# Reshaping a minibinder against ribosomal protein uL24

Our target is the bacterial large ribosomal subunit protein uL24: MSKAKIKEGDKVKVITGNDKGKVGEVIQVLNEDDQRMVVVEGVNKLKKHVNPRQSDRAGEIIELPAPIDVSNVMLLDPETEEPTKVGFTYENGNKKRVSKQTDNIID

We start from this 85-residue minibinder: GGPDDDRFVYLVRWRRRSDPEPQPTIVLDHAELIEFARDRLADPEVARRLRGFPFNSPRPDADHLPNIIEAGDLTVTVLRYRRRR

Co-folded model of the target and the binder:
């Protein structure tokens, strides 16, 4: 599977799991042991209590988006903002992603 | 150690090939990351790579690109995020 359907910068909707229904921008795409994962802003957030290295300052709680399986998201069509399957076409000899919902080029 | 340690946190995932699932994802500060590499992973190549982490990211809240380190039966993914002020 050398064809990337989901790329950094895409808007996606979570379609399963605890974050189902959330929409966010893909921050990062990862390939872990042949499994494609994505990090989506606002999705799958983990909390960490962080103490300052200098103990005279108060700690804080931060939240970070953790990776989720790419199969848990669908790309949002840029025009309709609805979930769409992703296909491919060629434009001037270059392979382009296309929304199967609208047949518009996503790239 | 230093000011950079206070600016970043690290999201860490790891899996040994024999594990059916990756280990639960954890979040570490810089000192904890070094200790994790030394003590929990006990893998010299992974520890060396983590010590000099050249992760970069074009996004402000993910300041470094993820690094996937494979050593023997171990796969480690580290994402570096800049803390918000």

The site lies mostly on the target's strands. L46, I62, L64, P65, A66 and P67 offer a nonpolar surface, Q28 a polar amide, E32 and D33 negative charges, and K48 and R53 positive ones. The binder covers the nonpolar part with V9, L11, V27, L79 and Y81, and its R13 forms a salt bridge with target E32.

Every structure and binding effect here is computed, not measured. Each mutant is made from the best design so far and compared with it.

## G1E+R15E

Modelled with the target, G1E+R15E is seemingly a far weaker binder. No reliable pose emerges, so we can only reason from the old contacts. Binder G1 has no steady partner, while R15, on strand 1, grazes target D33. A glutamate there may be repelled, though neither replacement is tested alone.

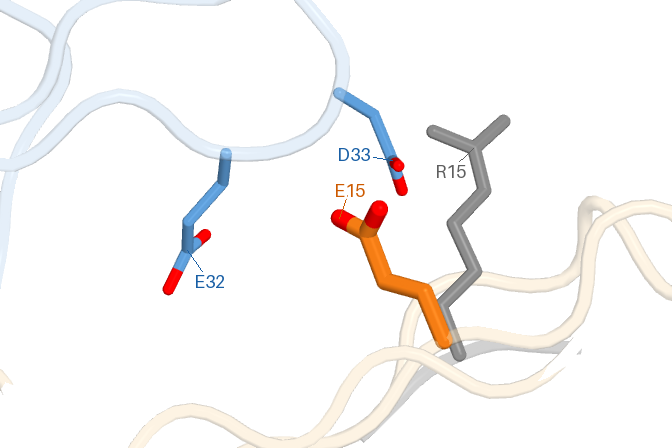
R15E overlaid on the earlier pose near target E32 and D33, with the old side chain gray, the new one orange and target residues blue. In every panel, a dashed line is a polar contact in that particular model; the text follows the consensus of the predictions, so the two can differ.

## P66S

P66S is predicted to improve binding. On binder strand 3, proline rests against target Q28 and L30. Serine instead hydrogen-bonds to Q28, and binder H64 gains contact with target I27. A small residue that can donate hydrogen bonds plausibly suits this spot better. We carry S66 forward.

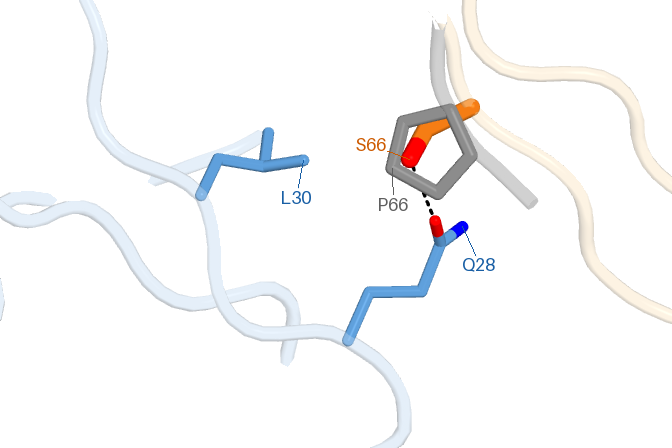
P66S beside target Q28 and L30.

## D6R+E32K+I68L

We get a prediction that D6R+E32K+I68L associates far less readily. Beforehand, binder loop residue D6 brushes target R53, helix 1 residue E32 pairs with target K48, and strand 3 residue I68 meets target N31. Turning that salt bridge into two facing lysines could be costly, but without a dependable pose we cannot apportion blame.

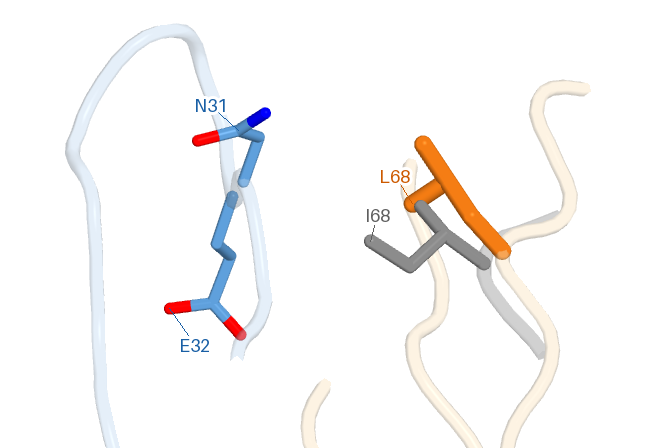
I68L overlaid on the earlier pose beside target N31 and E32.

## D4Y

Computationally, the D4Y mutant binds comparably to the best design so far. The binder's loop aspartate only skims target R53, and tyrosine finds no lasting partner. Target L64 exchanges contact with binder V27 for L11. We keep D4.

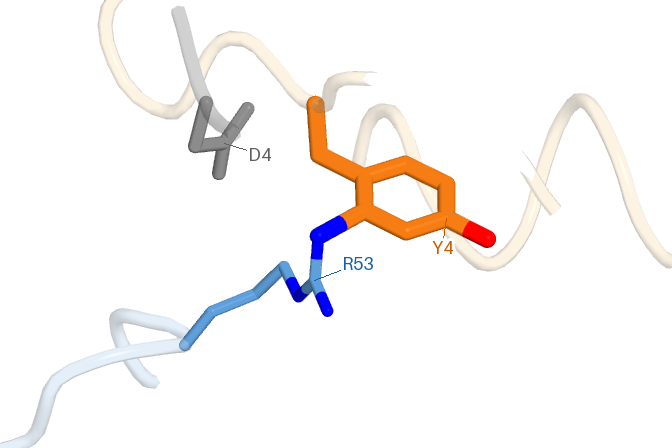
D4Y near target R53.

## R84K

The modelled R84K mutant seems no different as a binder. Neither side chain at this binder loop position engages the target steadily, and the positive charge is preserved. R84 stays.

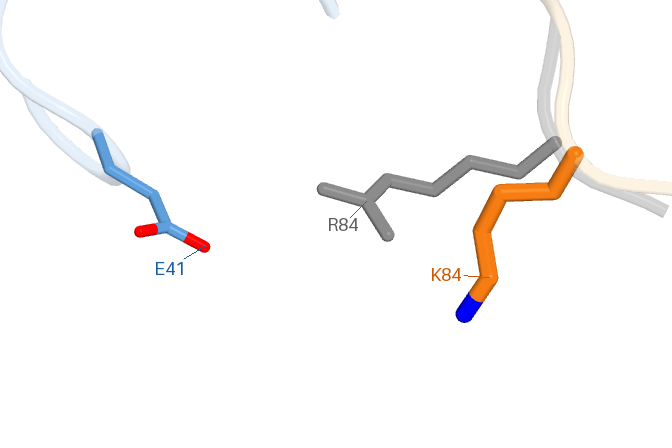
R84K near target E41.

## Y81N

Y81N is predicted to weaken binding greatly. On binder strand 4, tyrosine lies against target L64 and P65 and hydrogen-bonds to the P65 backbone. With asparagine, the binder cannot be placed confidently. That side chain is probably too short to do either job.

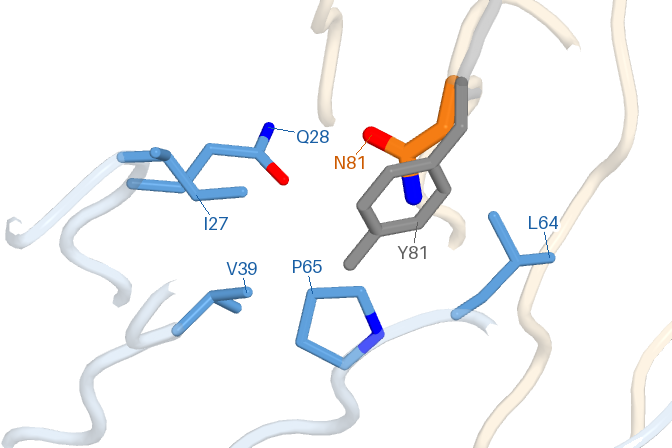
Y81N among target Q28, V39, L64 and P65.

## R84A

The R84A mutant is expected to associate far less readily, and its pose is uncertain. Binder R84 has no steady partner, so the contacts do not explain this. Since lysine is tolerated, positive charge or length may matter.

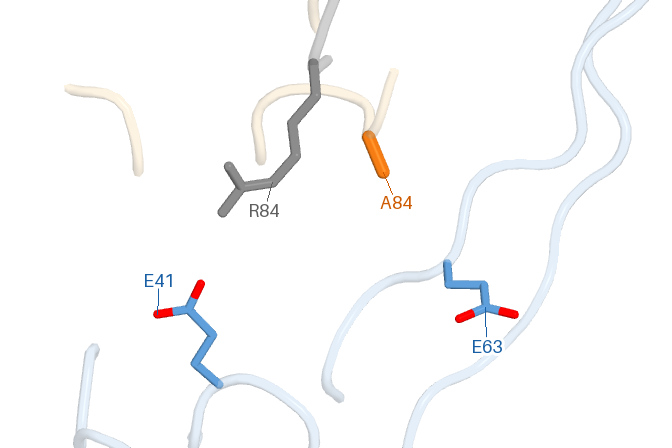
R84A overlaid on the earlier pose near target E41 and E63.

## R15V+I68H+R83E

In the computation, R15V+I68H+R83E binds much less favorably, with no trustworthy pose. The binder gives up two salt-bridging arginines, R15 facing target D33 and loop residue R83 facing target E60, and alters I68 beside target N31. Repulsion between E83 and target E60 is one possible contributor.

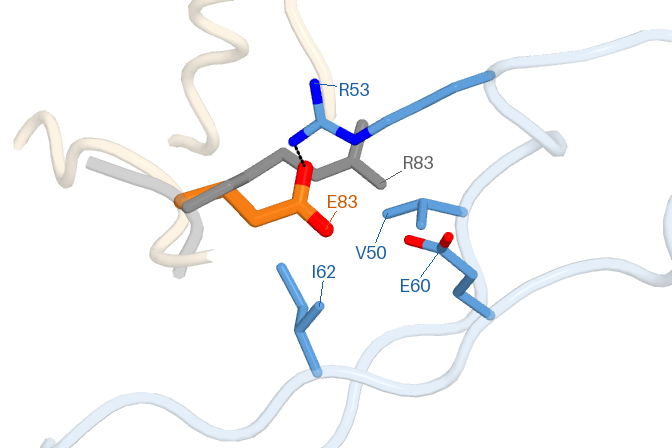
R83E among target V50, R53, E60 and I62.

## E21R+L28E

Modelled in complex, E21R+L28E appears to be a far stronger binder. Both positions lie in binder loops. Residue 21 has no steady contact before or after, while residue 28 goes from grazing target K48 to resting on V50.

Notice the neighbors. Binder P24 and I26 take over target L46 from T25 and V27, and I26 gains a backbone hydrogen bond to target K48. Strand 2 seems to settle into a better alignment, though we cannot credit either replacement alone. Both go forward.

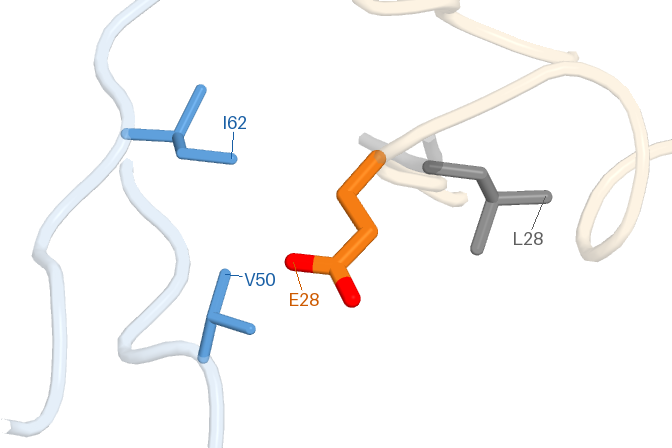
L28E near target V50 and I62, with the old binder overlaid on the new pose.

## R13M+L65S

R13M+L65S weakens predicted binding. On binder strand 1, methionine retains arginine's contact with target P67 but loses the salt bridge to target E32, which also loses its hydrogen bond from binder T77. Strand 3 residue 65 only brushes target Q28 either way. The losses at E32 probably outweigh the hydrogen bonds that binder S66 gains to Q28.

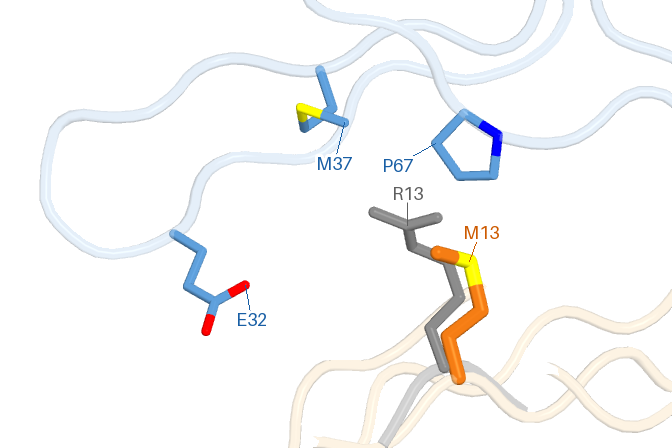
R13M beside target E32, M37 and P67.

## R13K+E28Q+S66G

R13K+E28Q+S66G is predicted to associate less readily. Binder K13 keeps the salt bridge to target E32 but leaves P67. The binder's new glutamine trades target V50 for N51, P52 and R53, and G66 makes a backbone hydrogen bond to target Q28. Methionine and lysine each do half of arginine's job at position 13, which may explain both setbacks, although other replacements accompany them.

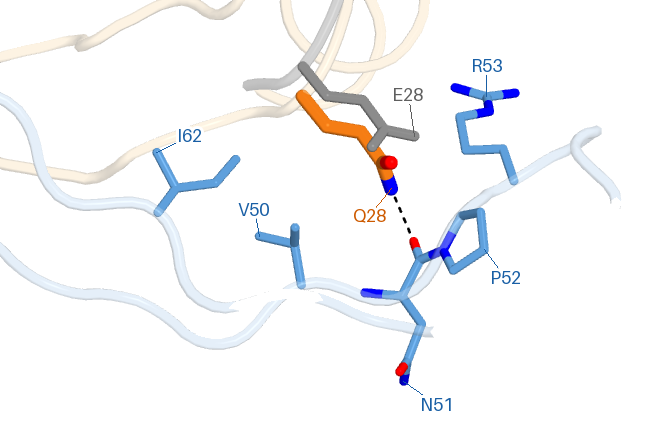
E28Q beside target V50, N51, P52 and R53.

## V9A+S66Q+Y81Q

Computationally, V9A+S66Q+Y81Q binds about as well as the best design so far, and we do not adopt it. On binder strand 1, A9 keeps target I62 but loses L64, while Q66 hydrogen-bonds to the backbone of target V29. Binder Q81 preserves tyrosine's contacts and adds a hydrogen bond to target Q28. Glutamine is one carbon longer than asparagine, so reach may matter more here than an aromatic ring.

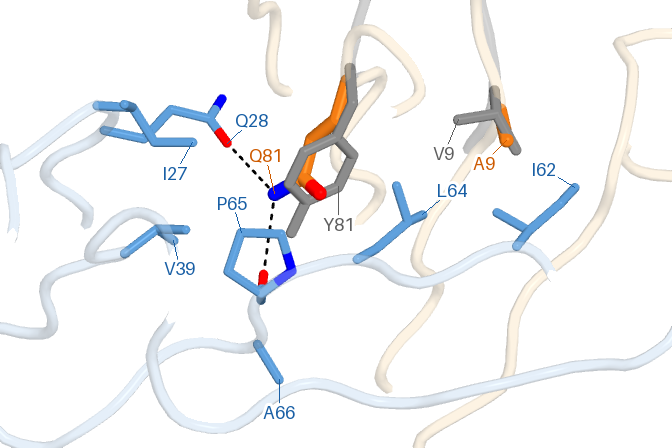
Y81Q and V9A among target Q28, I62, L64 and P65.

## D6R

The modelled D6R mutant is seemingly no different as a binder. Binder D6 has no steady partner at this stage, and arginine forms a salt bridge to target E60. Exposed ion pairs compete with water, which may be why this one adds nothing apparent. The best design so far stands.

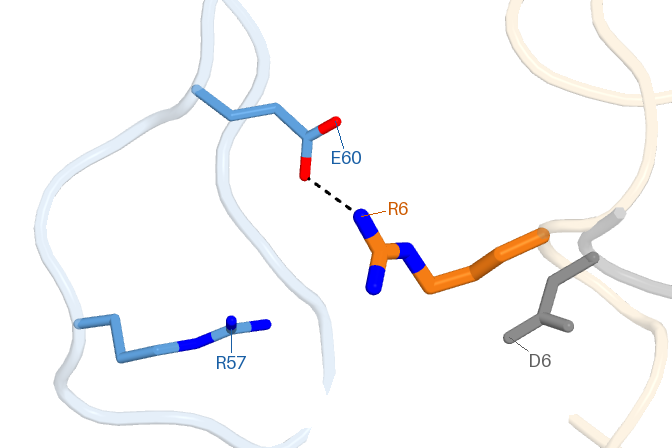
D6R near target R57 and E60.

## V9Q+R13S

V9Q+R13S is predicted to weaken binding sharply, leaving no convincing pose. On binder strand 1, a polar amide replaces the valine touching target I62 and L64, and serine is probably too short to span target E32 and P67. Either change could be responsible.

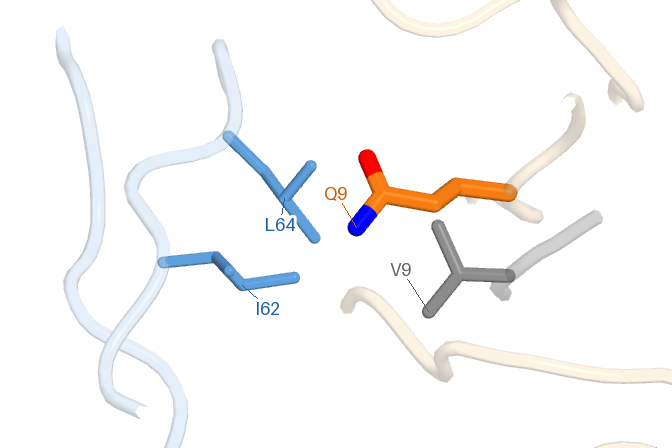
V9Q beside target I62 and L64.

## Y10L+I26T+E28N

Y10L+I26T+E28N is expected to associate far less readily, and its placement is unresolved. Binder Y10, on strand 1, only skims target L64, and E28 touches target V50. I26, however, lies against target L46, K47, K48 and L64. A smaller, polar threonine may undermine that packing, though its effect is not isolated.

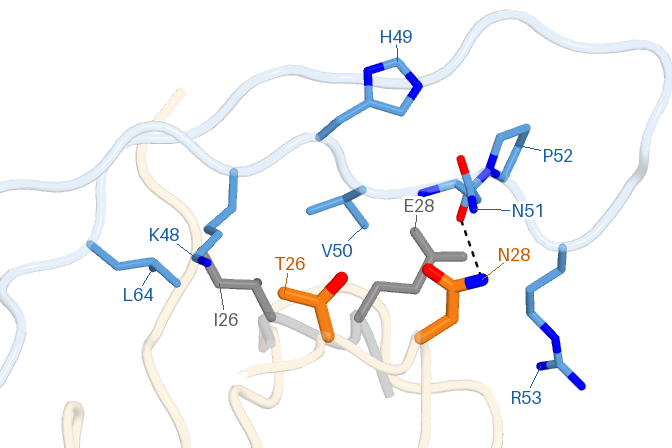
I26T and E28N among target K48, V50, R53 and L64.

## R15H+L65A+L79Q

By computation, R15H+L65A+L79Q binds far less favorably. Binder residue 15 trades its salt bridge to target D33 for a hydrogen bond, and A65 still just grazes target Q28. On strand 4, Q79 keeps leucine's contacts with target L30 and P67, but sets a polar group against nonpolar ones. That mismatch or the lost bridge may outweigh new salt bridges from binder R21 and E28.

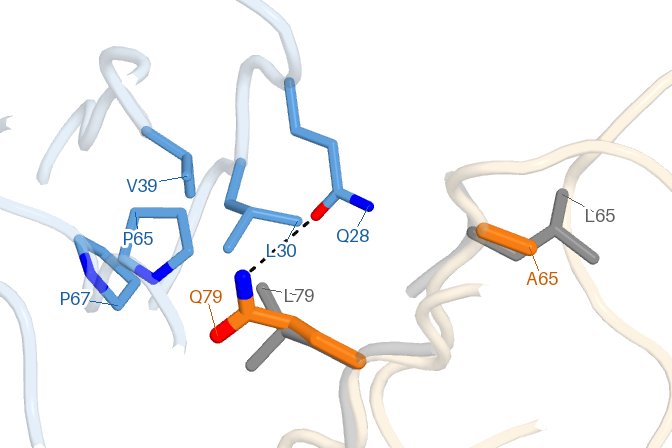
L79Q and L65A among target Q28, L30 and P67.

## D6R+A47V+H64L

Modelled with the target, D6R+A47V+H64L is seemingly a stronger binder. On binder strand 3, L64 keeps histidine's contacts with target I27 and Q28, reaches V39 and adds a backbone hydrogen bond to Q28. Binder R6 now touches target R53 despite their like charges, and helix 2 residue 47 has no steady contact either way. Binder R21 gains bridges to target E32 and D33, while R15 lets go of target D33 and L79 of target L30.

Since D6R alone makes no clear difference, leucine's nonpolar fit is an attractive explanation, but it remains an inference. We keep all three.

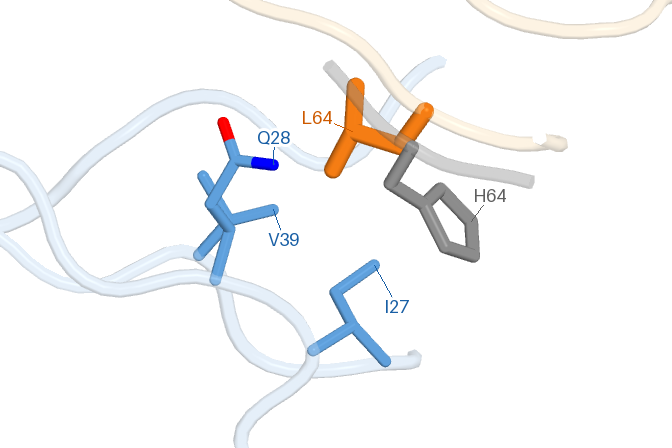
H64L beside target I27, Q28 and V39.

## What this target wants

The best design overall carries D6R+E21R+L28E+A47V+H64L+P66S. Its interface is confidently modelled, and it is predicted to bind far better than the start: GGPDDRRFVYLVRWRRRSDPRPQPTIVEDHAELIEFARDRLADPEVVRRLRGFPFNSPRPDADLLSNIIEAGDLTVTVLRYRRRR

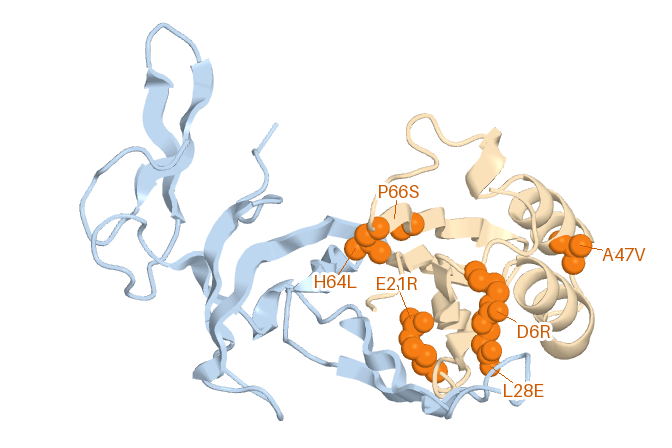
The final complex, with the target pale blue, the binder pale orange and side chains that differ from the start as orange spheres.

The predictions favor nonpolar side chains over the target's nonpolar surface: binder V9 on I62 and L64, L11 and I26 around L46, and L79 on P67. They also favor backbone hydrogen bonds from binder I26 to target K48 and from binder L64 to target Q28, with serine at 66 bonding to Q28 too.

Binder position 81 seems to need enough length to reach target P65 and hydrogen-bond to its backbone. Position 13 fares best as arginine, which serves both target E32 and P67, and binder R21 and E28 are favored as a pair.

The predictions argue against asparagine at binder position 81 and alanine at 84. More tentatively, because these changes come in combinations, they discourage polar residues at 9, 26 and 79, acids at 15 and 83, and lysine at 32.